The target is a DUF3800 domain-containing protein from Bifidobacteriaceae, possibly one domain of a longer chain. Its binding site combines helices and loops, with charged side chains beside hydrophobic ones. The binder is a nanobody, numbered here sequentially rather than by an antibody scheme. Every complex is a model, and every binding outcome is a prediction drawn from it rather than a measurement.

Target sequence: MLKAYIDESYTLPSVRGARGIYYVGSLLVDEQQDEYINRELSALRENVHRKFGIPQDAEFHGHCMFHYKDDWECMYGLHKQTHGIYKAAMRILADSGGILTFRGIRIEQGNEEYQWKVREAHGLALQHCLDRINFIGESLQEDILIIADKVEDAAAQEGRIRYIQENASHEEYEKRALANILFPFHWEDSREFVGLQMVDMALFISARAASAEAKGNDKSQGDKAVLATANIIKSNIRNSGVVFAEKQKITNEIF

Starting nanobody: QVQLVESGGRLVQTGGSLRLSCAASGDTESIVRVGWFRQAPGKEREFVAAINLINGKTYYADSVAGRFTISRDNAKNTVALQMNSLKPEDTAIYYCAAFGNSWDDDLDEYWGQGTQVTVSS

At the start, the nanobody's CDR1 lies against target Phe52, Gly77 and Leu78, and CDR2 meets target Glu73, Cys74 and Tyr76. CDR3 reaches target Lys51, Phe52, His79 to His83 and the helix bearing Gln221, while the framework covers target Arg50 to Gly53. Mutations are always in the nanobody, and each design is built on the running best, initially this starting sequence.

For the G100R, D105S variant, predicted affinity for the target rises. These CDR3 positions keep their backbone hydrogen bonds, to target Gln81 and Lys80 respectively. The contacts are unchanged and do not explain the gain. Both mutations are carried forward.

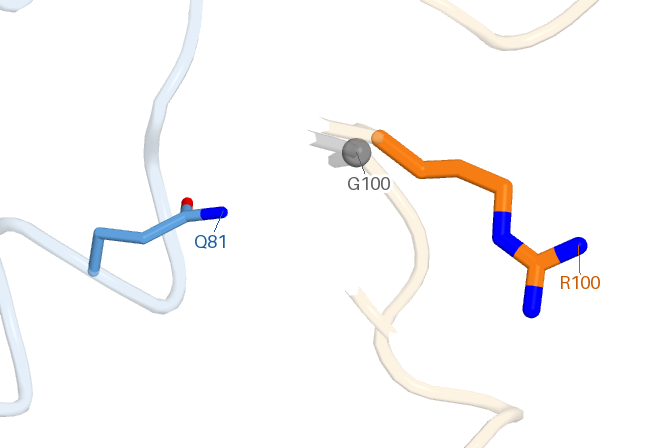
G100R beside target Gln81, with the old side chain gray, the new one orange and the target's residues blue. Here and below, any dashes link polar atoms that lie close in one sampled model; only those that persist from model to model count as bonds in the text.

With R33W and W103E, predicted binding weakens sharply. Trp33 still rests on target Phe52 and Leu78, but lacks the arginine's hydrogen bonds to the backbone of target Phe52 and Cys74. The original Trp103 lies against target His79, Lys80, His83, Gln221 and Ala225, whereas glutamate makes no lasting contact. Losing that broad aromatic surface is probably costly, though both mutations may contribute.

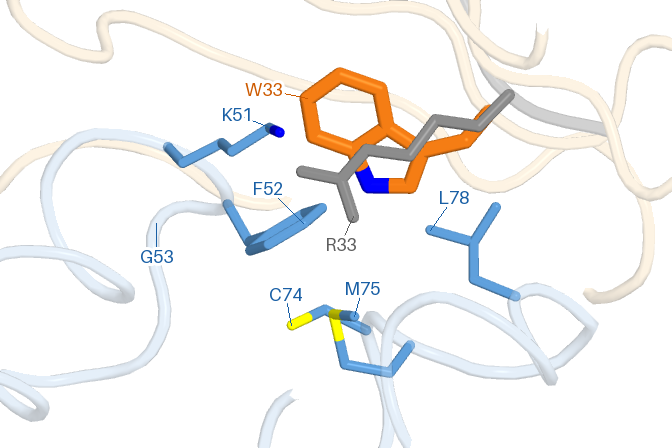
R33W near target Phe52, Cys74 and Leu78.

Consider N52G with R100G. Relative to the running best, computed affinity is greatly lowered, and the model finds no reliable binding position. Glycine removes the side chain with which binder Asn52 hydrogen-bonds to the backbone of target Tyr76. Since the starting design already has Gly100, N52G is the likelier cause.

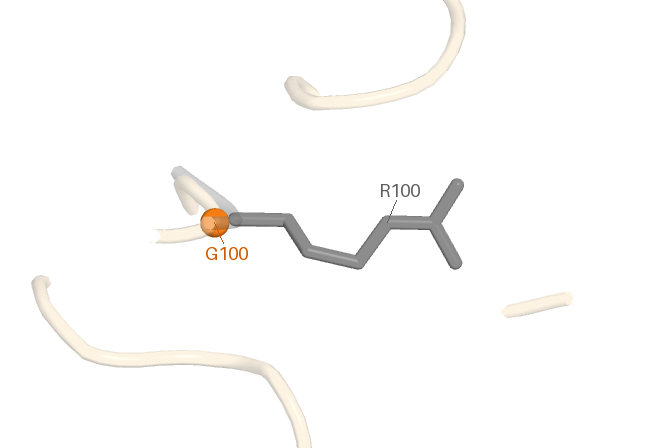
R100G, with the variant laid onto the earlier design's pose and no target residue near enough to draw.

For the F99Y, S105T variant, expected affinity falls steeply. Tyr99 settles against target Phe52 and Leu78, which the phenylalanine only grazes in the running best, but Thr105 loses the backbone hydrogen bond to target Lys80. Threonine's branched side chain may disturb the CDR3 loop.

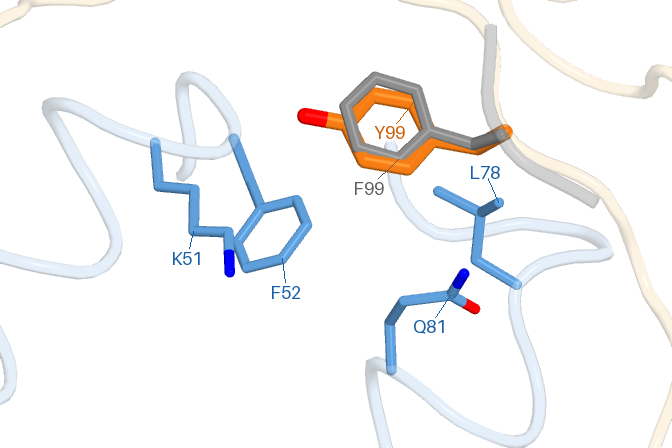
F99Y among target Lys51, Phe52, Leu78 and Gln81.

With N55L and D108N, modeled binding improves. In CDR2, Leu55 lies against target Glu73 and Tyr76, which asparagine hardly reaches, and a hydrophobic side chain plausibly suits that aromatic ring. Position 108 stays at the margin of target Lys80 and Gln81. Elsewhere, binder Asn101 gains hydrogen bonds to the backbone of target His79 and Lys80, and binder Phe99 closes onto target Leu78. Both mutations join the running best.

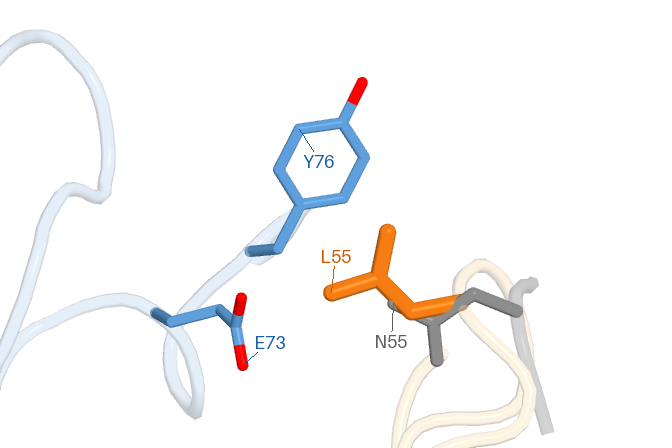
N55L beside target Glu73 and Tyr76.

Consider D104S with S105R. Predicted affinity is lowered. Ser104 gives up a faint contact with target Gln221, while Arg105 keeps the backbone bond to target Lys80. Binder Asp106 loses its salt bridge to that lysine, perhaps because the loop is now less acidic.

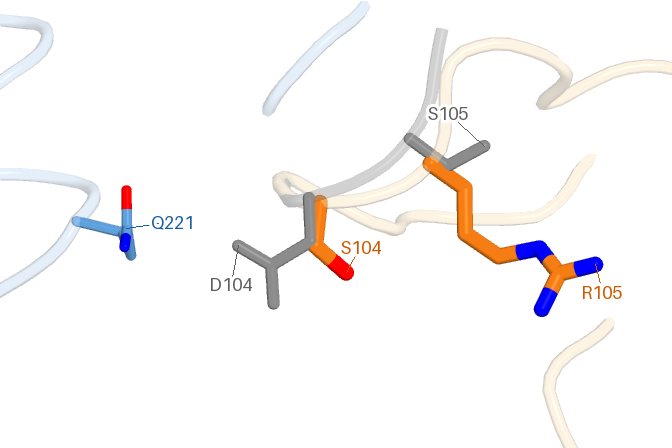
D104S and S105R, with target Gln221.

For the N101H, N108K variant, computed affinity drops a long way, and the complex becomes uncertain. Histidine may be unable to copy the bonds from Asn101 to the backbone of target His79 and Lys80. Lys108 would also bring positive charge near target Lys80.

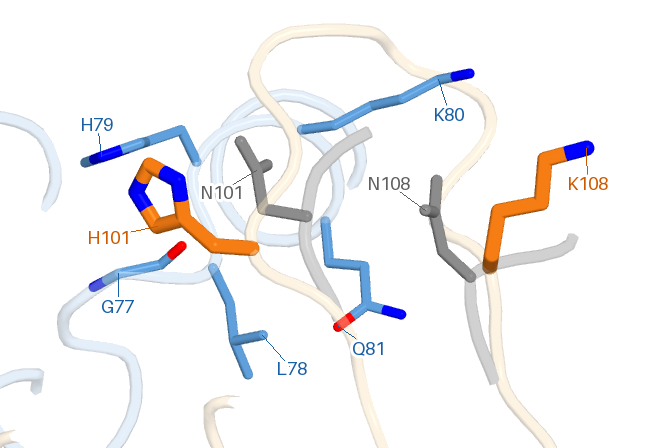
N101H and N108K near target Leu78, His79, Lys80 and Gln81, with the variant laid onto the earlier design's pose.

With N52V and N108Y, predicted binding weakens greatly. Val52 touches target Cys74 and Tyr76, but its side chain cannot hydrogen-bond to their backbone. Tyr108 adds packing against target Lys80 and Gln81, yet binder Val32, Arg33 and Phe37 lose packing on target Leu78, Phe52 and Lys51, respectively. New contacts in one place can come at a price in another.

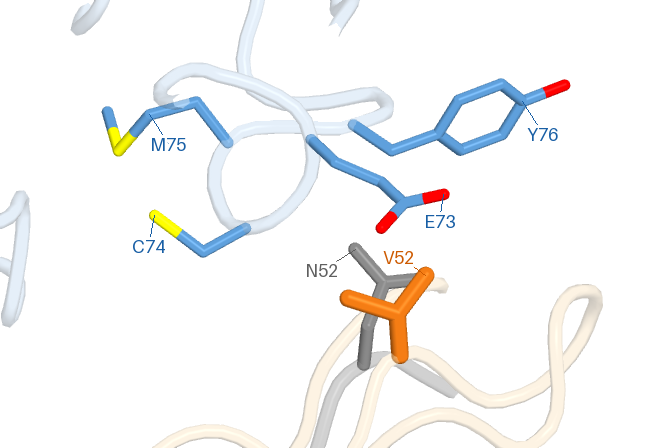
N52V near target Cys74 and Tyr76.

Consider I54V with F99M. Expected affinity is lowered. Val54 still meets target Tyr76, and Met99 still meets target Phe52 and Leu78, so the contacts offer no clear explanation. A smaller side chain at 54 or a nonaromatic one at 99 may fit less snugly.

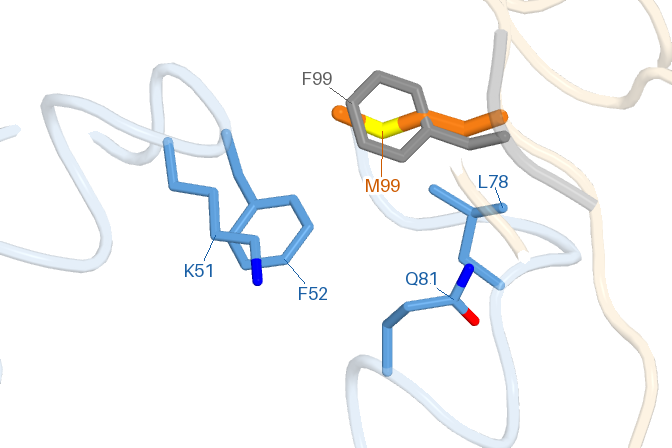
F99M near target Phe52 and Leu78.

For the R33L, N52V variant, predicted affinity falls heavily, with no trustworthy model of the complex. Both mutations replace a side chain that hydrogen-bonds to the target's backbone with pure hydrocarbon, which could leave those backbone groups without partners.

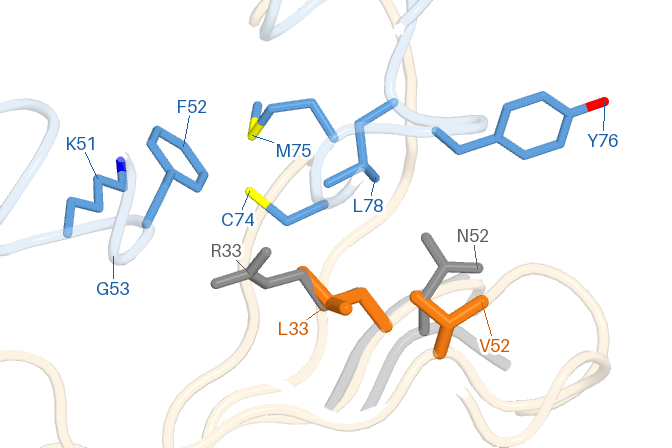
R33L and N52V near target Phe52, Cys74, Tyr76 and Leu78, with the variant laid onto the earlier design's pose.

With N52T and K57R, modeled binding weakens severely, and the nanobody's placement is in doubt. Threonine is polar but shorter than asparagine, so it may miss the backbone of target Tyr76. Arginine keeps the charge of Lys57, which forms a salt bridge with target Glu73, but changes its shape.

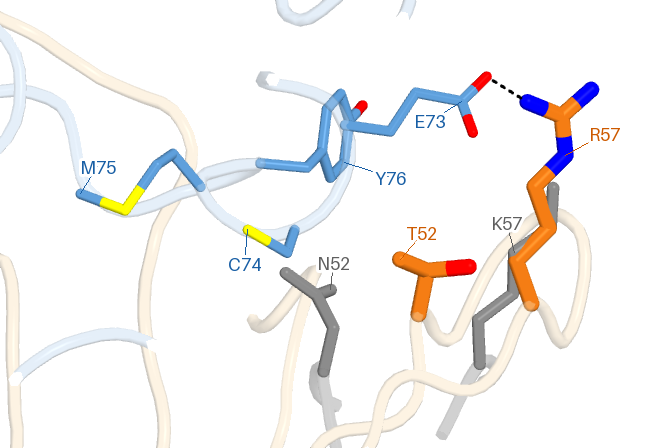
N52T and K57R near target Glu73, Cys74 and Tyr76.

Consider V32W with Y59N. Computed affinity is much lowered, and no dependable arrangement emerges. Val32 in CDR1 sits against target Gly77 and Leu78, where tryptophan may be too bulky. Asn59 lacks the ring with which tyrosine covers target Cys74, and may not reach its hydrogen-bond partner, target Glu73.

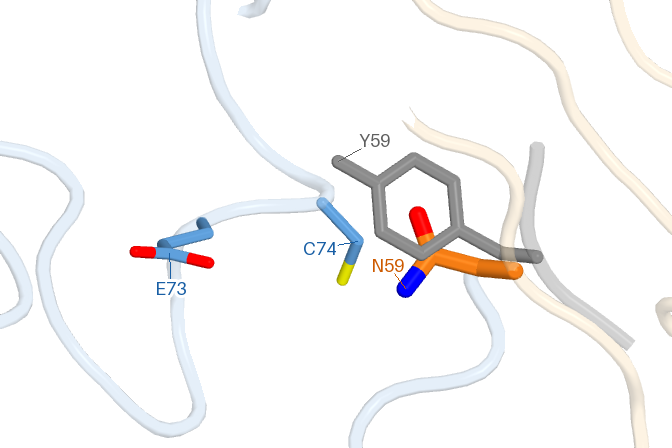
Y59N beside target Glu73 and Cys74.

For the Y59F, S102E variant, predicted affinity stays about level. Phe59 loses the hydrogen bond to target Glu73 but keeps the ring on target Cys74. Glu102, like serine, only brushes target Lys80, and binder Asp104 gains a hydrogen bond to target Gln221. The hydroxyl at 59 seems dispensable, unless that gain masks its loss. Neither mutation is kept.

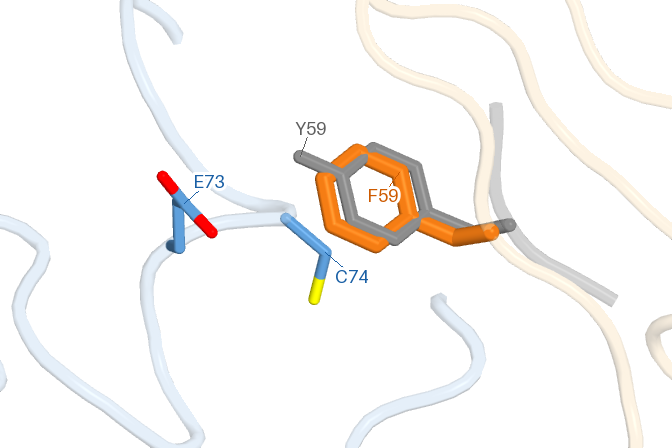
Y59F beside target Glu73 and Cys74.

With V32A and Y59D, expected binding weakens dramatically. Ala32 scarcely reaches target Gly77 and Leu78, and Asp59 scarcely reaches target Cys74. Binder Lys57 also loses its salt bridge to target Glu73, possibly because the new negative charge repels that glutamate.

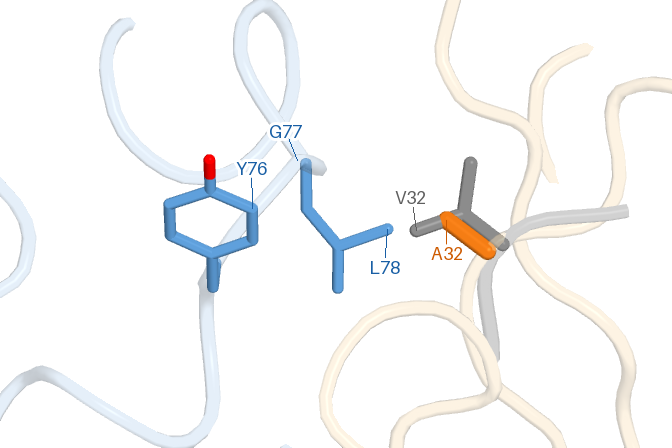
V32A near target Gly77 and Leu78.

Consider N52W with Y59L. Modeled affinity is far lower, and the binding position is unresolved. Tryptophan may crowd the place where Asn52 bonds to the backbone of target Tyr76, while leucine removes the flat ring over target Cys74.

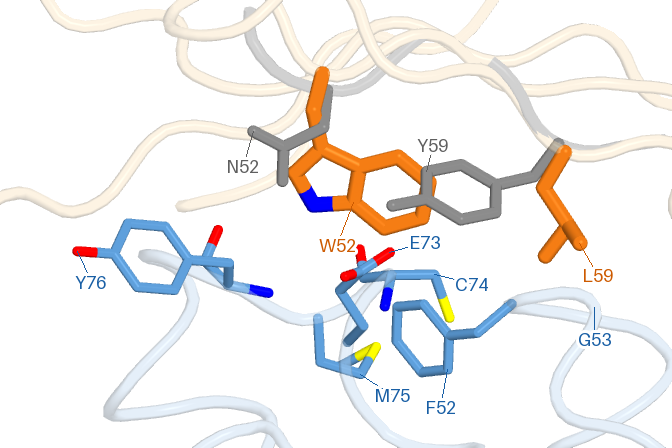
N52W and Y59L near target Glu73, Cys74 and Tyr76, with the variant laid onto the earlier design's pose.

For the R33Y, F99Y variant, predicted affinity rises. Tyr33 gives up the arginine's bond to target Cys74, but keeps the one to the backbone of target Phe52 and the packing on target Phe52 and Leu78. Tyr99 covers the same hydrophobic pair, now also touching target Lys51 and hydrogen-bonding to its backbone. Tyrosine seems to suit this patch by offering both a ring and a hydroxyl. F99Y fared badly alongside S105T, so either the threonine was responsible or Tyr99 needs Tyr33 or the other intervening changes. Both tyrosines are carried forward.

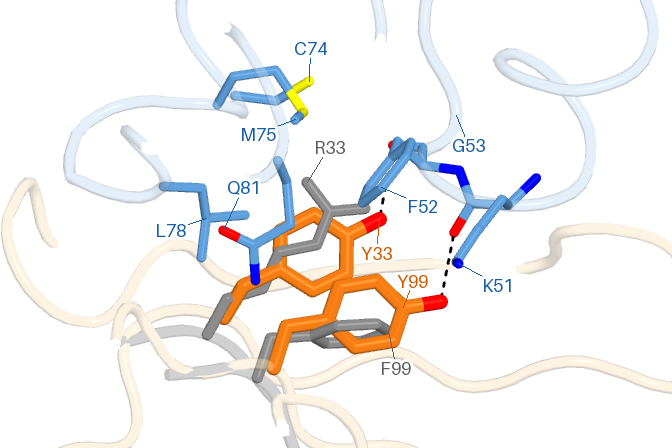
R33Y and F99Y around target Lys51, Phe52, Cys74 and Leu78.

With I54V and N108A, computed binding weakens markedly, and the model cannot place the nanobody with confidence. Valine trims the side chain resting on target Tyr76. Asn108 hardly touches the target, so any cost of alanine there might come through the shape of CDR3.

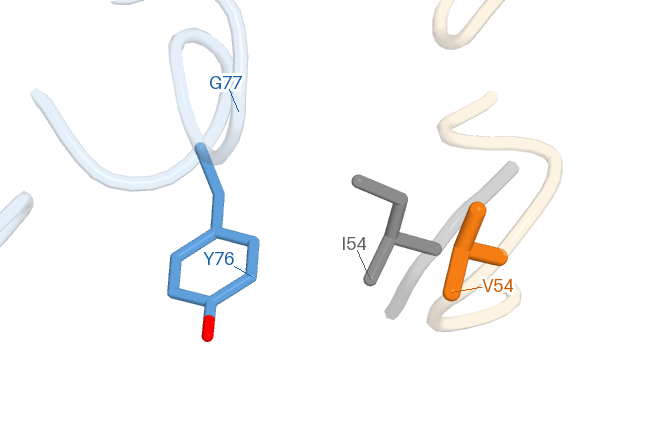
I54V near target Tyr76 and Gly77, with the variant laid onto the earlier design's pose.

The best design overall carries R33Y, N55L, F99Y, G100R, D105S and D108N. It is predicted to bind far better than the start, and its interface is modeled with confidence.

Final nanobody: QVQLVESGGRLVQTGGSLRLSCAASGDTESIVYVGWFRQAPGKEREFVAAINLILGKTYYADSVAGRFTISRDNAKNTVALQMNSLKPEDTAIYYCAAYRNSWDSDLNEYWGQGTQVTVSS

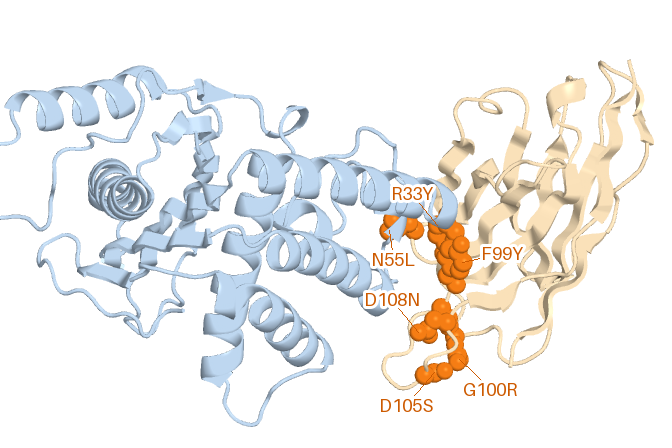
The whole final complex, with the target pale blue, the nanobody pale orange and side chains that differ from the start as orange spheres.

Because the mutations come in pairs, lessons about single positions are inferences. The predictions favor a binder that covers the target's hydrophobic patches while hydrogen-bonding to the backbone beside them. Around target Phe52 and Leu78, that means tyrosines at binder positions 33 and 99, with a medium-sized valine at 32. Around target Glu73 to Tyr76, it means Asn52 for backbone bonds, Ile54 and Leu55 for packing, Lys57 for charge pairing and an aromatic ring at 59. In CDR3, the models favor Asn101 against the backbone of target His79 and Lys80, the broad ring of Trp103, and Arg100, Ser105 and Asn108, whose side-chain roles are unclear. Binder Glu44 and Glu109, never varied, pair with target Arg50 and Lys51.

The predictions disfavor replacing binder Asn52, Asn101 or Trp103, shrinking Ile54, resizing Val32, removing the ring at 59, or adding positive charge at 105 or 108 near target Lys80. They also advise care with Asn108, since every design that replaces it fares much worse despite its slight contact with the target.